# A minibinder for a DUF1775 domain: reading the interface through its side chains

## The starting design and how it sat

We began with an 88-residue minibinder and its target, a DUF1775 domain-containing protein from Gammaproteobacteria. The structures and outcomes we followed all came from computer prediction, and none was measured at the bench.

Target sequence: MSDVPVTSILVIASTSTVANAGSNMFVEVLIPQVAASEVSLPGSQGSTQVITMPASGTKTISEITPADINLSTEPPNEGDAWLPSAFYVLGKGDSGDYEVICAIPEWPTDVWLSEDPNDPNAYPAVTLAQVLSHV

Starting binder: NEEELEKLAEQALELLEENQLEILVGQEVKEIVVLFAAELDGEIVVYMSVKFKSGKYALVKITKEQVDRYLAGDLEAVEEIRKKVQYI

Computed backbone of the complex, before any changes:
Amino acid sequence: MSDVPVTSILVIASTSTVANAGSNMFVEVLIPQVAASEVSLPGSQGSTQVITMPASGTKTISEITPADINLSTEPPNEGDAWLPSAFYVLGKGDSGDYEVICAIPEWPTDVWLSEDPNDPNAYPAVTLAQVLSHV
Amino acid sequence: NEEELEKLAEQALELLEENQLEILVGQEVKEIVVLFAAELDGEIVVYMSVKFKSGKYALVKITKEQVDRYLAGDLEAVEEIRKKVQYI
């Protein structure tokens, strides 16, 4: 693993095959001091979306933890919800390969990105640490 | 280009169906969690997340150049792929 300043972030998000898991919402991906972008990561059921985000270069791969990686809905979208099935965040410097920062190969089935006030499984914002510890 | 991306994705799936993915990663694969093809930094690549029969996960990167070399019989490509496997 190369421990270089991160200048590019790669996000890989798969949407669950569960009914209504898909969404057209945008999600903010925020890694404080490193990167922030509102991105179209959700998609149709069973799809995978891939995006890259420019990063500041102020932190190395080892300095970014799952607790630093924040996902939130933008803006509140009542009744619309997204359930990922897998979620990966990778980083690299100006050269070299993307290396894993955080990987969630099995996203919890009861953590939906949603502003729905009537759904106990709705989370308008999470960190990846919260998702990993959910069970 | 789109055509090359689709071709690489098909080649990756064919390698799985013919049990050749297990040769490339050096372990028995239970399932593919994620597979996508993309052009990243001018390079056409496939990323896949695999679950091994052990229950462990890994992220595997395979370039089009490596697939072409493997299919042409260059087994050094296998060692290149294995060295870059990222266990989760």

The binder presented a three-stranded sheet to the target's strands and neighbouring loops. On the binder's first strand, Phe36 rested against target Ile12, Thr48 and Val50, and Leu40 against target Leu10. In the following loop, Asp41 formed a salt bridge with target Lys92. On the second strand, Glu43 lay near the similarly charged target Asp97, Ser49 hydrogen-bonded to target Tyr88, and Lys51 paired with target Glu106.

The binder's third strand set Tyr57 against target Pro105 and Glu106, and Leu59 against target Leu90 and Val100. Binder Lys61, on that strand, and Lys84, on the third helix, both paired with target Asp97. In the binder's tail, Gln86 hydrogen-bonded to the backbone of target Tyr98 and Val100, while Ile88 leaned on target Tyr88 and Ala103.

Each variant was made from the best design up to that point, which we called the template, and was compared with it.

## The face of the sheet and its margins

Variant S49W/I88V brought a large loss in predicted affinity. Binder Ser49 and Ile88 had both touched target Tyr88, but the variant could not be placed reliably on the target, so it had no new contacts to read. Tryptophan may have been too bulky for a site that had held a small hydroxyl group, although the shortened tail residue could also have contributed. We kept the starting design.

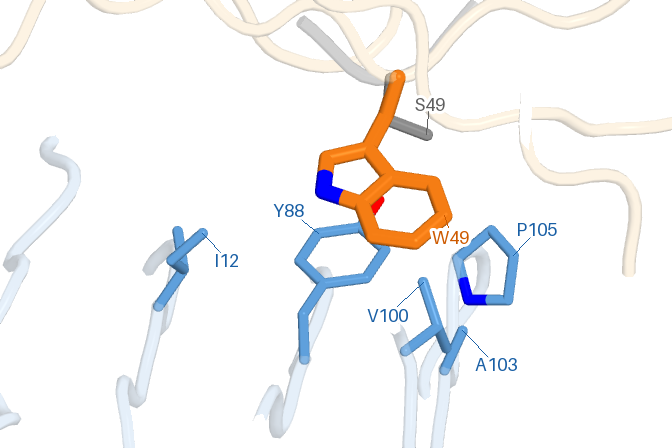
The S49W substitution near target Ile12, Tyr88, Val100, Ala103 and Pro105, with the old side chain in gray, the new one in orange and target residues in blue. Each close-up shows one of several predicted models, with close polar atoms joined by dashes; some don't hold up in repeat predictions, and the text doesn't count them.

For variant L40N/Q86A, predicted affinity was similar to the template's. Binder Asn40 left target Leu10 and hydrogen-bonded to target Asp97 and the backbone of Gly96. Ala86 gave up the glutamine's contacts, but binder Lys61 moved from target Asp97 to Glu99 and the backbone of Tyr98, and binder Tyr47 met target Leu90. The new contacts may have offset those lost. Neither substitution was carried forward.

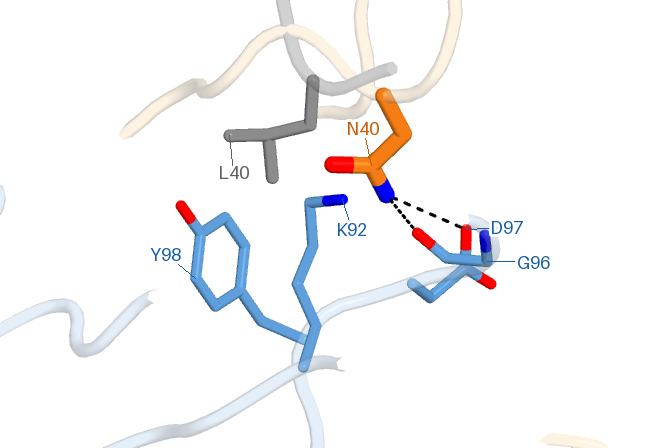
L40N with target Lys92, Gly96, Asp97 and Tyr98, the old binder overlaid on the new pose.

K56R made no appreciable change in predicted binding. Although this position lay on the binder's third strand, neither lysine nor arginine held a lasting contact with the target. An exchange that preserved the charge presumably had little to alter, and Lys56 stayed.

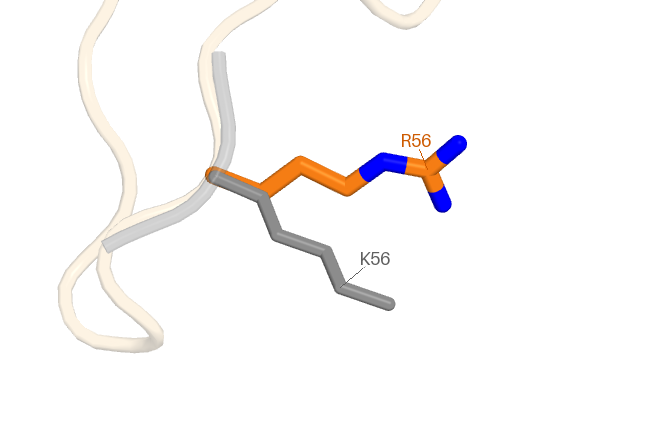
The K56R substitution, with no target residue near enough to be drawn.

Variant V33I left predicted affinity about level. Valine on the binder's first strand only grazed target Ala86, Tyr88 and Pro105, and isoleucine did the same. The extra carbon apparently fitted without creating useful packing, so the template stood.

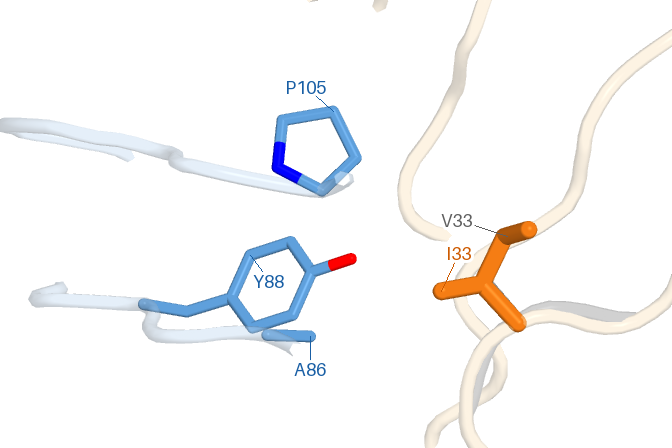
V33I beside target Ala86, Tyr88 and Pro105.

## Position 40, the third strand and the tail

With L40F, predicted affinity was lower than the template's. Binder Phe40 kept the leucine's contact with target Leu10 and also reached target Tyr98, so the contacts alone did not explain the decline. A rigid ring may have fitted this spot less comfortably than a smaller side chain. Touching more of the target was no guarantee of improvement, and we kept leucine.

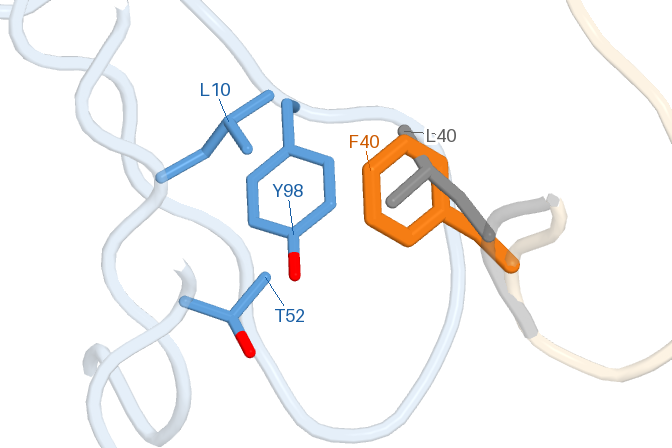
L40F among target Leu10, Thr52 and Tyr98.

L40Q/Y57Q was predicted to be a much worse binder. Binder Gln40 lost hold of target Leu10. Gln57 still touched target Pro105, but lacked the tyrosine's packing and hydrogen bond with target Glu106. The whole binder shifted, gaining some nonpolar contacts while breaking the salt bridge from its Asp41 to target Lys92. Aromatic rings stack well against proline, which may have made tyrosine a good fit, but the two substitutions could not be judged separately. Both were discarded.

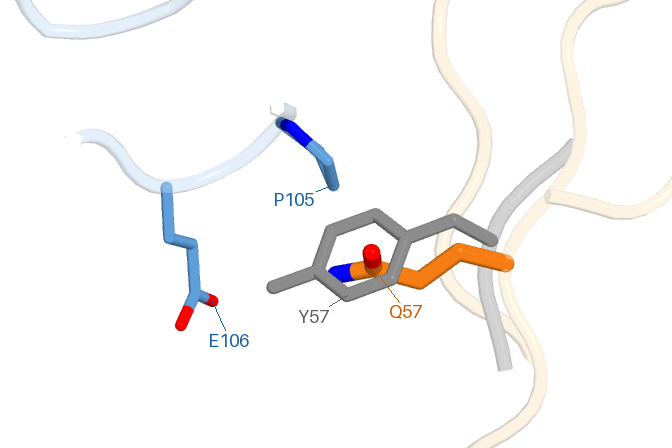
Y57Q next to target Pro105 and Glu106.

Variant L40D/K61E produced a steep drop in predicted affinity. Binder Asp40 lay against target Lys92 instead of Leu10. At binder position 61, the salt bridge to target Asp97 gave way to an encounter between negative charges. Repulsion and lost nonpolar packing were both plausible causes, and the template was unchanged.

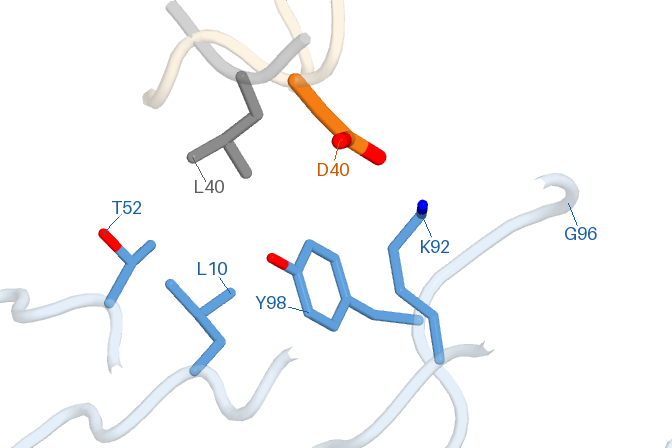
L40D with target Leu10, Thr52, Lys92, Gly96 and Tyr98.

For Q86K, predicted affinity was lower than the template's. Binder Lys86 formed a salt bridge with target Glu99 and still touched Val100, but lost the glutamine's hydrogen bonds to the target backbone. An amide can both donate and accept such bonds, whereas lysine can only donate. Yet alanine had been tolerated here alongside L40N, so those bonds seemed replaceable, and the new salt bridge may simply have been a poor replacement. Gln86 stayed.

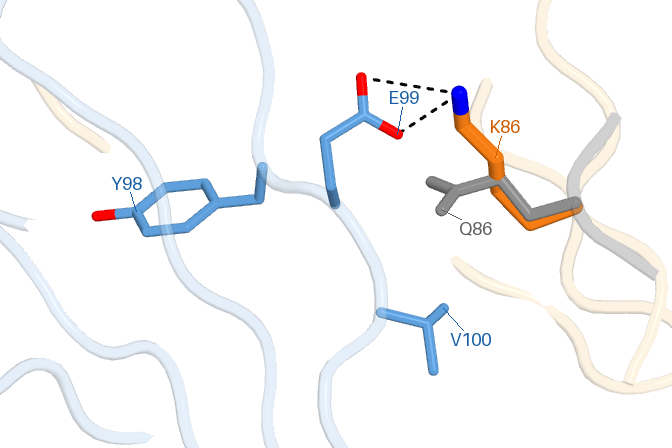
Q86K alongside target Tyr98, Glu99 and Val100.

L40R/I88V gave a far worse binder in the prediction. Binder Arg40 abandoned target Leu10 for a salt bridge with Asp97 and a hydrogen bond to the backbone of Gly96. Binder Val88 kept target Ala103 but lost target Tyr88, and binder Gln86 released the backbone of target Tyr98. Asparagine had reached the same loop in a variant that held level, so leaving Leu10 was unlikely to be the whole explanation. Arginine's length or the loosened tail may have mattered, and we took neither substitution forward.

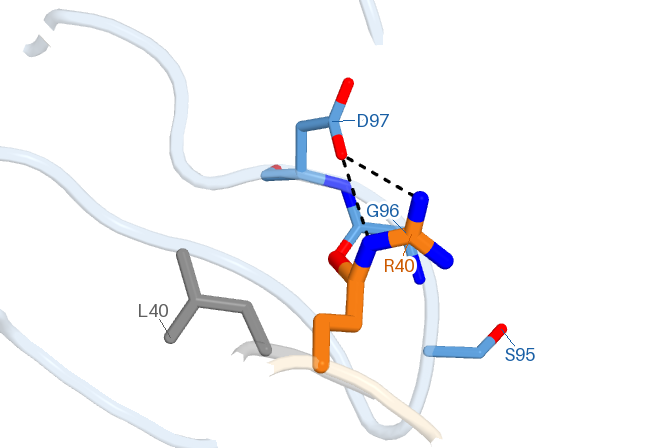
L40R near target Ser95, Gly96 and Asp97, with the old binder superimposed on the new pose.

Variant Q86K/I88V showed a loss in predicted affinity. Binder Lys86 again traded backbone hydrogen bonds for a salt bridge with target Glu99, while binder Val88 touched target Val100 and Ala103 in place of Tyr88 and Ala103. Q86K alone had also fallen short, so valine offered no rescue and no clear further penalty. The starting design remained the template.

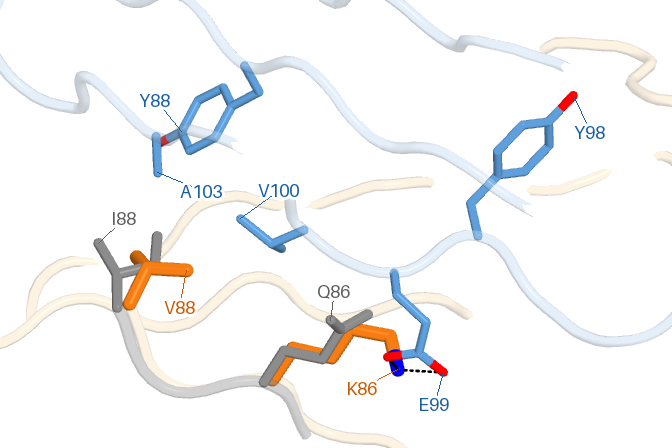
Q86K/I88V with target Tyr88, Tyr98, Glu99, Val100 and Ala103.

## The charged edge and the patch around target Ile12 and Tyr88

For variant D41E/K61A, predicted affinity was higher than the template's. Binder Glu41 kept the salt bridge with target Lys92 and added a hydrogen bond to target Tyr98, probably helped by its extra methylene group. Ala61 gave up the salt bridge to target Asp97. Elsewhere, binder Leu35 settled against target Ile12 and Tyr88, and binder Glu43 no longer sat close to target Asp97. This comparison could not divide the credit, and both substitutions entered the new template.

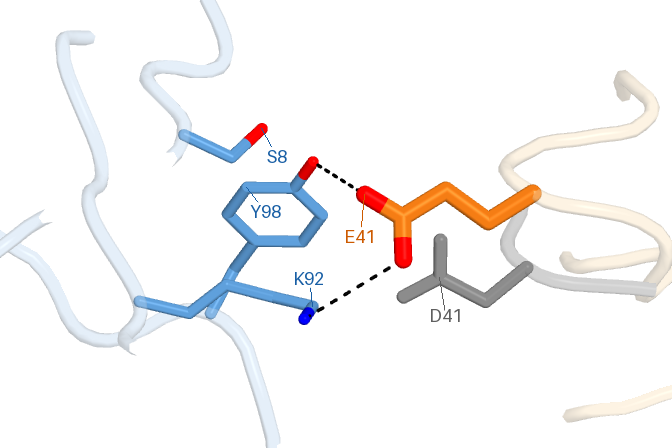
D41E with target Ser8, Lys92 and Tyr98.

F36M was predicted to bind far more weakly. In this template, binder Phe36 touched target Ile12 and Val50, whereas methionine touched Thr48 and Val50. Binder Leu35 also lost target Ile12 and Tyr88, and binder Glu41 lost its hydrogen bond to target Tyr98. A flexible chain, though hydrophobic, apparently could not seat the strand as the broad ring had. We retained phenylalanine.

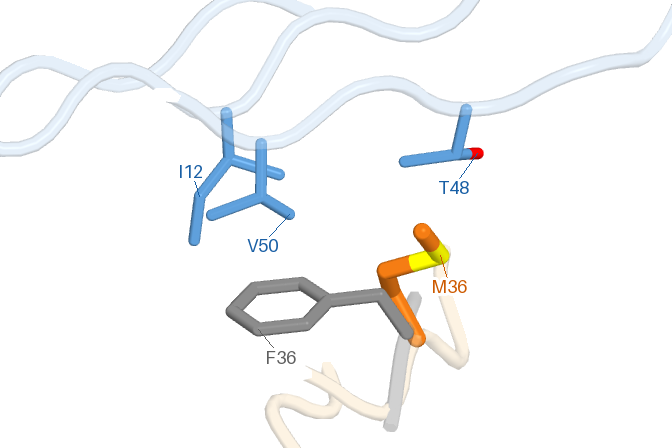
F36M against target Ile12, Thr48 and Val50.

Variant E41S/I88L suffered a large loss in predicted affinity. Binder Ser41, short and uncharged, engaged neither target Lys92 nor Tyr98. Binder Leu88 kept target Tyr88 and Ala103 but exchanged Pro105 for Val100, and binder Leu35 came away from its partners. Removing the acid looked the more drastic change chemically, though the pairing left that unproven. The template stayed as it was.

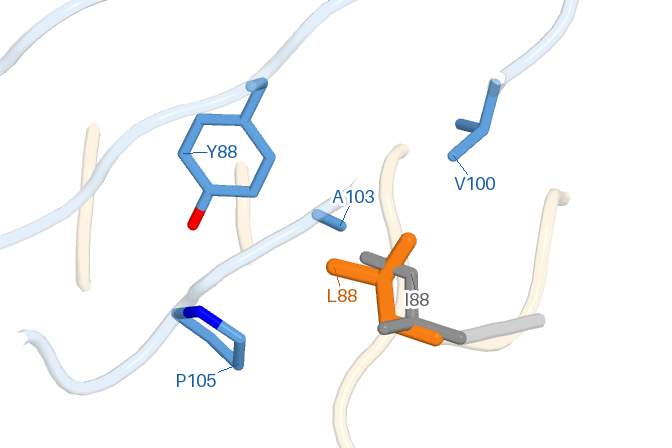
I88L among target Tyr88, Val100, Ala103 and Pro105.

With S49Y/K51Y, predicted affinity was far below the template's. The substitutions replaced the binder serine that hydrogen-bonded to target Tyr88 and the lysine that paired with target Glu106, and no trustworthy arrangement of the complex emerged. As with tryptophan earlier, a large ring at position 49 suggested crowding, but again a second substitution clouded the cause. We set the variant aside.

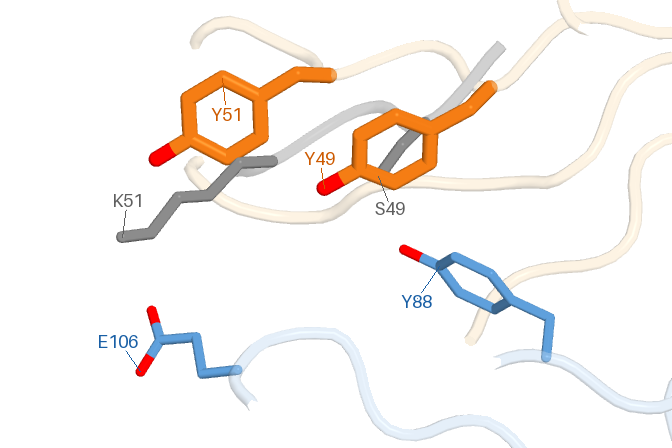
S49Y/K51Y near target Tyr88 and Glu106.

L35K/I88T made a much poorer binder, as modelled. Binder Lys35 lost the leucine's contacts with target Ile12 and Tyr88, while binder Thr88 let go of target Tyr88 and Pro105 and lay against Val100 and Ala103. The binder moved, pulling its Leu40 off target Leu10 and breaking the hydrogen bond from its Glu41 to target Tyr98. Charged and polar groups probably suited this largely nonpolar surface badly, and neither was kept.

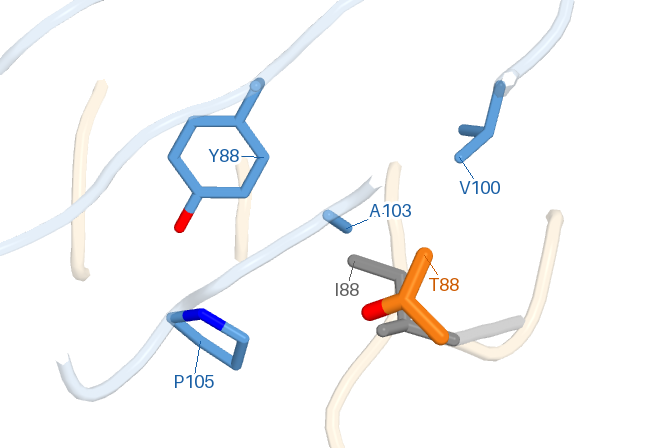
I88T with target Tyr88, Val100, Ala103 and Pro105.

## The acidic loop and the first strand

Variant A61K delivered a gain in predicted affinity. Alanine had made no lasting contact, and returning lysine to the binder's third strand restored the salt bridge to target Asp97. Since this was the only substitution, it suggested that the earlier D41E/K61A variant had advanced through its glutamate and despite its alanine. This became the template, with Glu41 and Lys61 together.

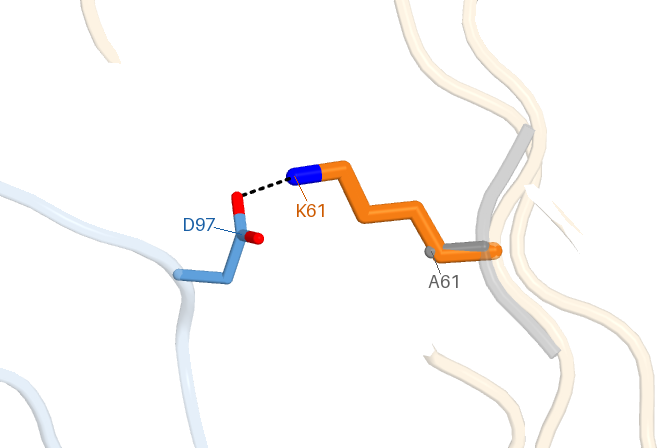
A61K beside target Asp97.

For L40I/Y47N, predicted affinity was close to the template's. Binder Ile40 kept target Leu10 and added Val50 and Tyr98, while Asn47, on the binder's second strand, lost the tyrosine's contact with target Leu10. Binder Glu41 also gained a hydrogen bond to target Ser8. Gains and losses may have cancelled, or both changes may have mattered little. We did not adopt them.

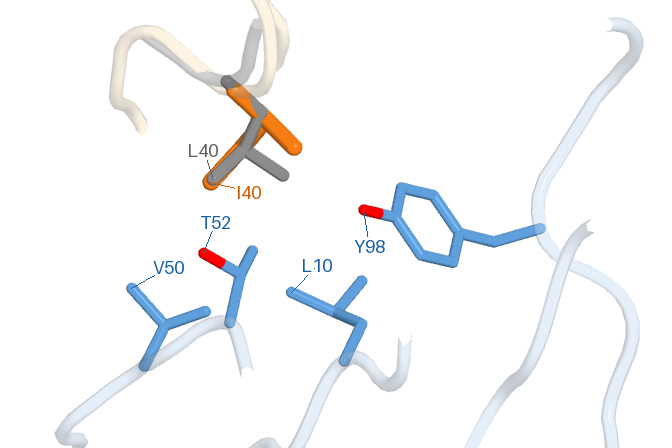
L40I among target Leu10, Val50, Thr52 and Tyr98.

F36Q was predicted to be a worse binder. Like methionine, binder Gln36 touched target Thr48 and Val50 but missed Ile12, and binder Leu35 again lost target Ile12 and Tyr88. The shared pattern suggested that the phenyl ring helped position its neighbour. The contacts did not explain why glutamine's penalty was milder than methionine's, though the templates had differed. Phe36 stayed.

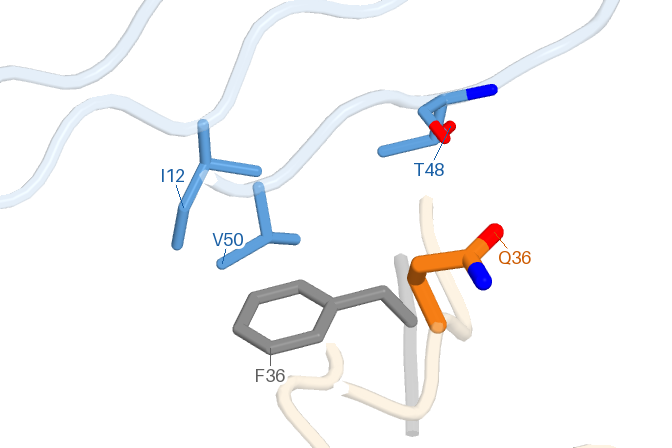
F36Q against target Ile12, Thr48 and Val50.

## The resulting complex

The best design overall was the template made by A61K. Because that substitution restored the original lysine, the design differed from the start only by D41E. Its interface was modelled with confidence, and its predicted affinity was far higher than the starting design's.

Final binder: NEEELEKLAEQALELLEENQLEILVGQEVKEIVVLFAAELEGEIVVYMSVKFKSGKYALVKITKEQVDRYLAGDLEAVEEIRKKVQYI

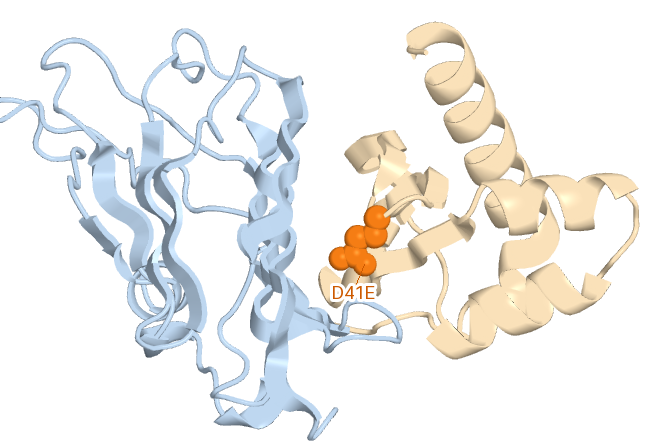
The whole final complex, with the target in pale blue, the binder in pale orange and the side chain that differs from the start as orange spheres.

## What this target wanted

The predictions favored a well-fitted nonpolar patch flanked by complementary charges. On the binder, the clearest preferences were a phenyl ring at 36 against target Ile12 and Val50, a glutamate at 41 long enough to reach both target Lys92 and Tyr98, and a lysine at 61 facing target Asp97. Leucine at 40 suited target Leu10 better than phenylalanine did, although isoleucine and asparagine were tolerated in paired substitutions. Glutamine at 86 was preferred to lysine along the target backbone.

Other preferences rested only on paired substitutions. These were nonpolar binder residues at 35 and 88 around target Tyr88, a small hydroxyl at 49, a positive charge at 51 for target Glu106, and tyrosine at 57 over target Pro105. Conservative changes at binder positions 33 and 56 made little difference.

The predictions argued against flexible replacements for binder Phe36 and, less directly, against large rings at 49, charged residues at 40, polar groups on the nonpolar patch and an acid facing target Asp97. They favored extending the reach of an existing charged contact while leaving the packing around it intact.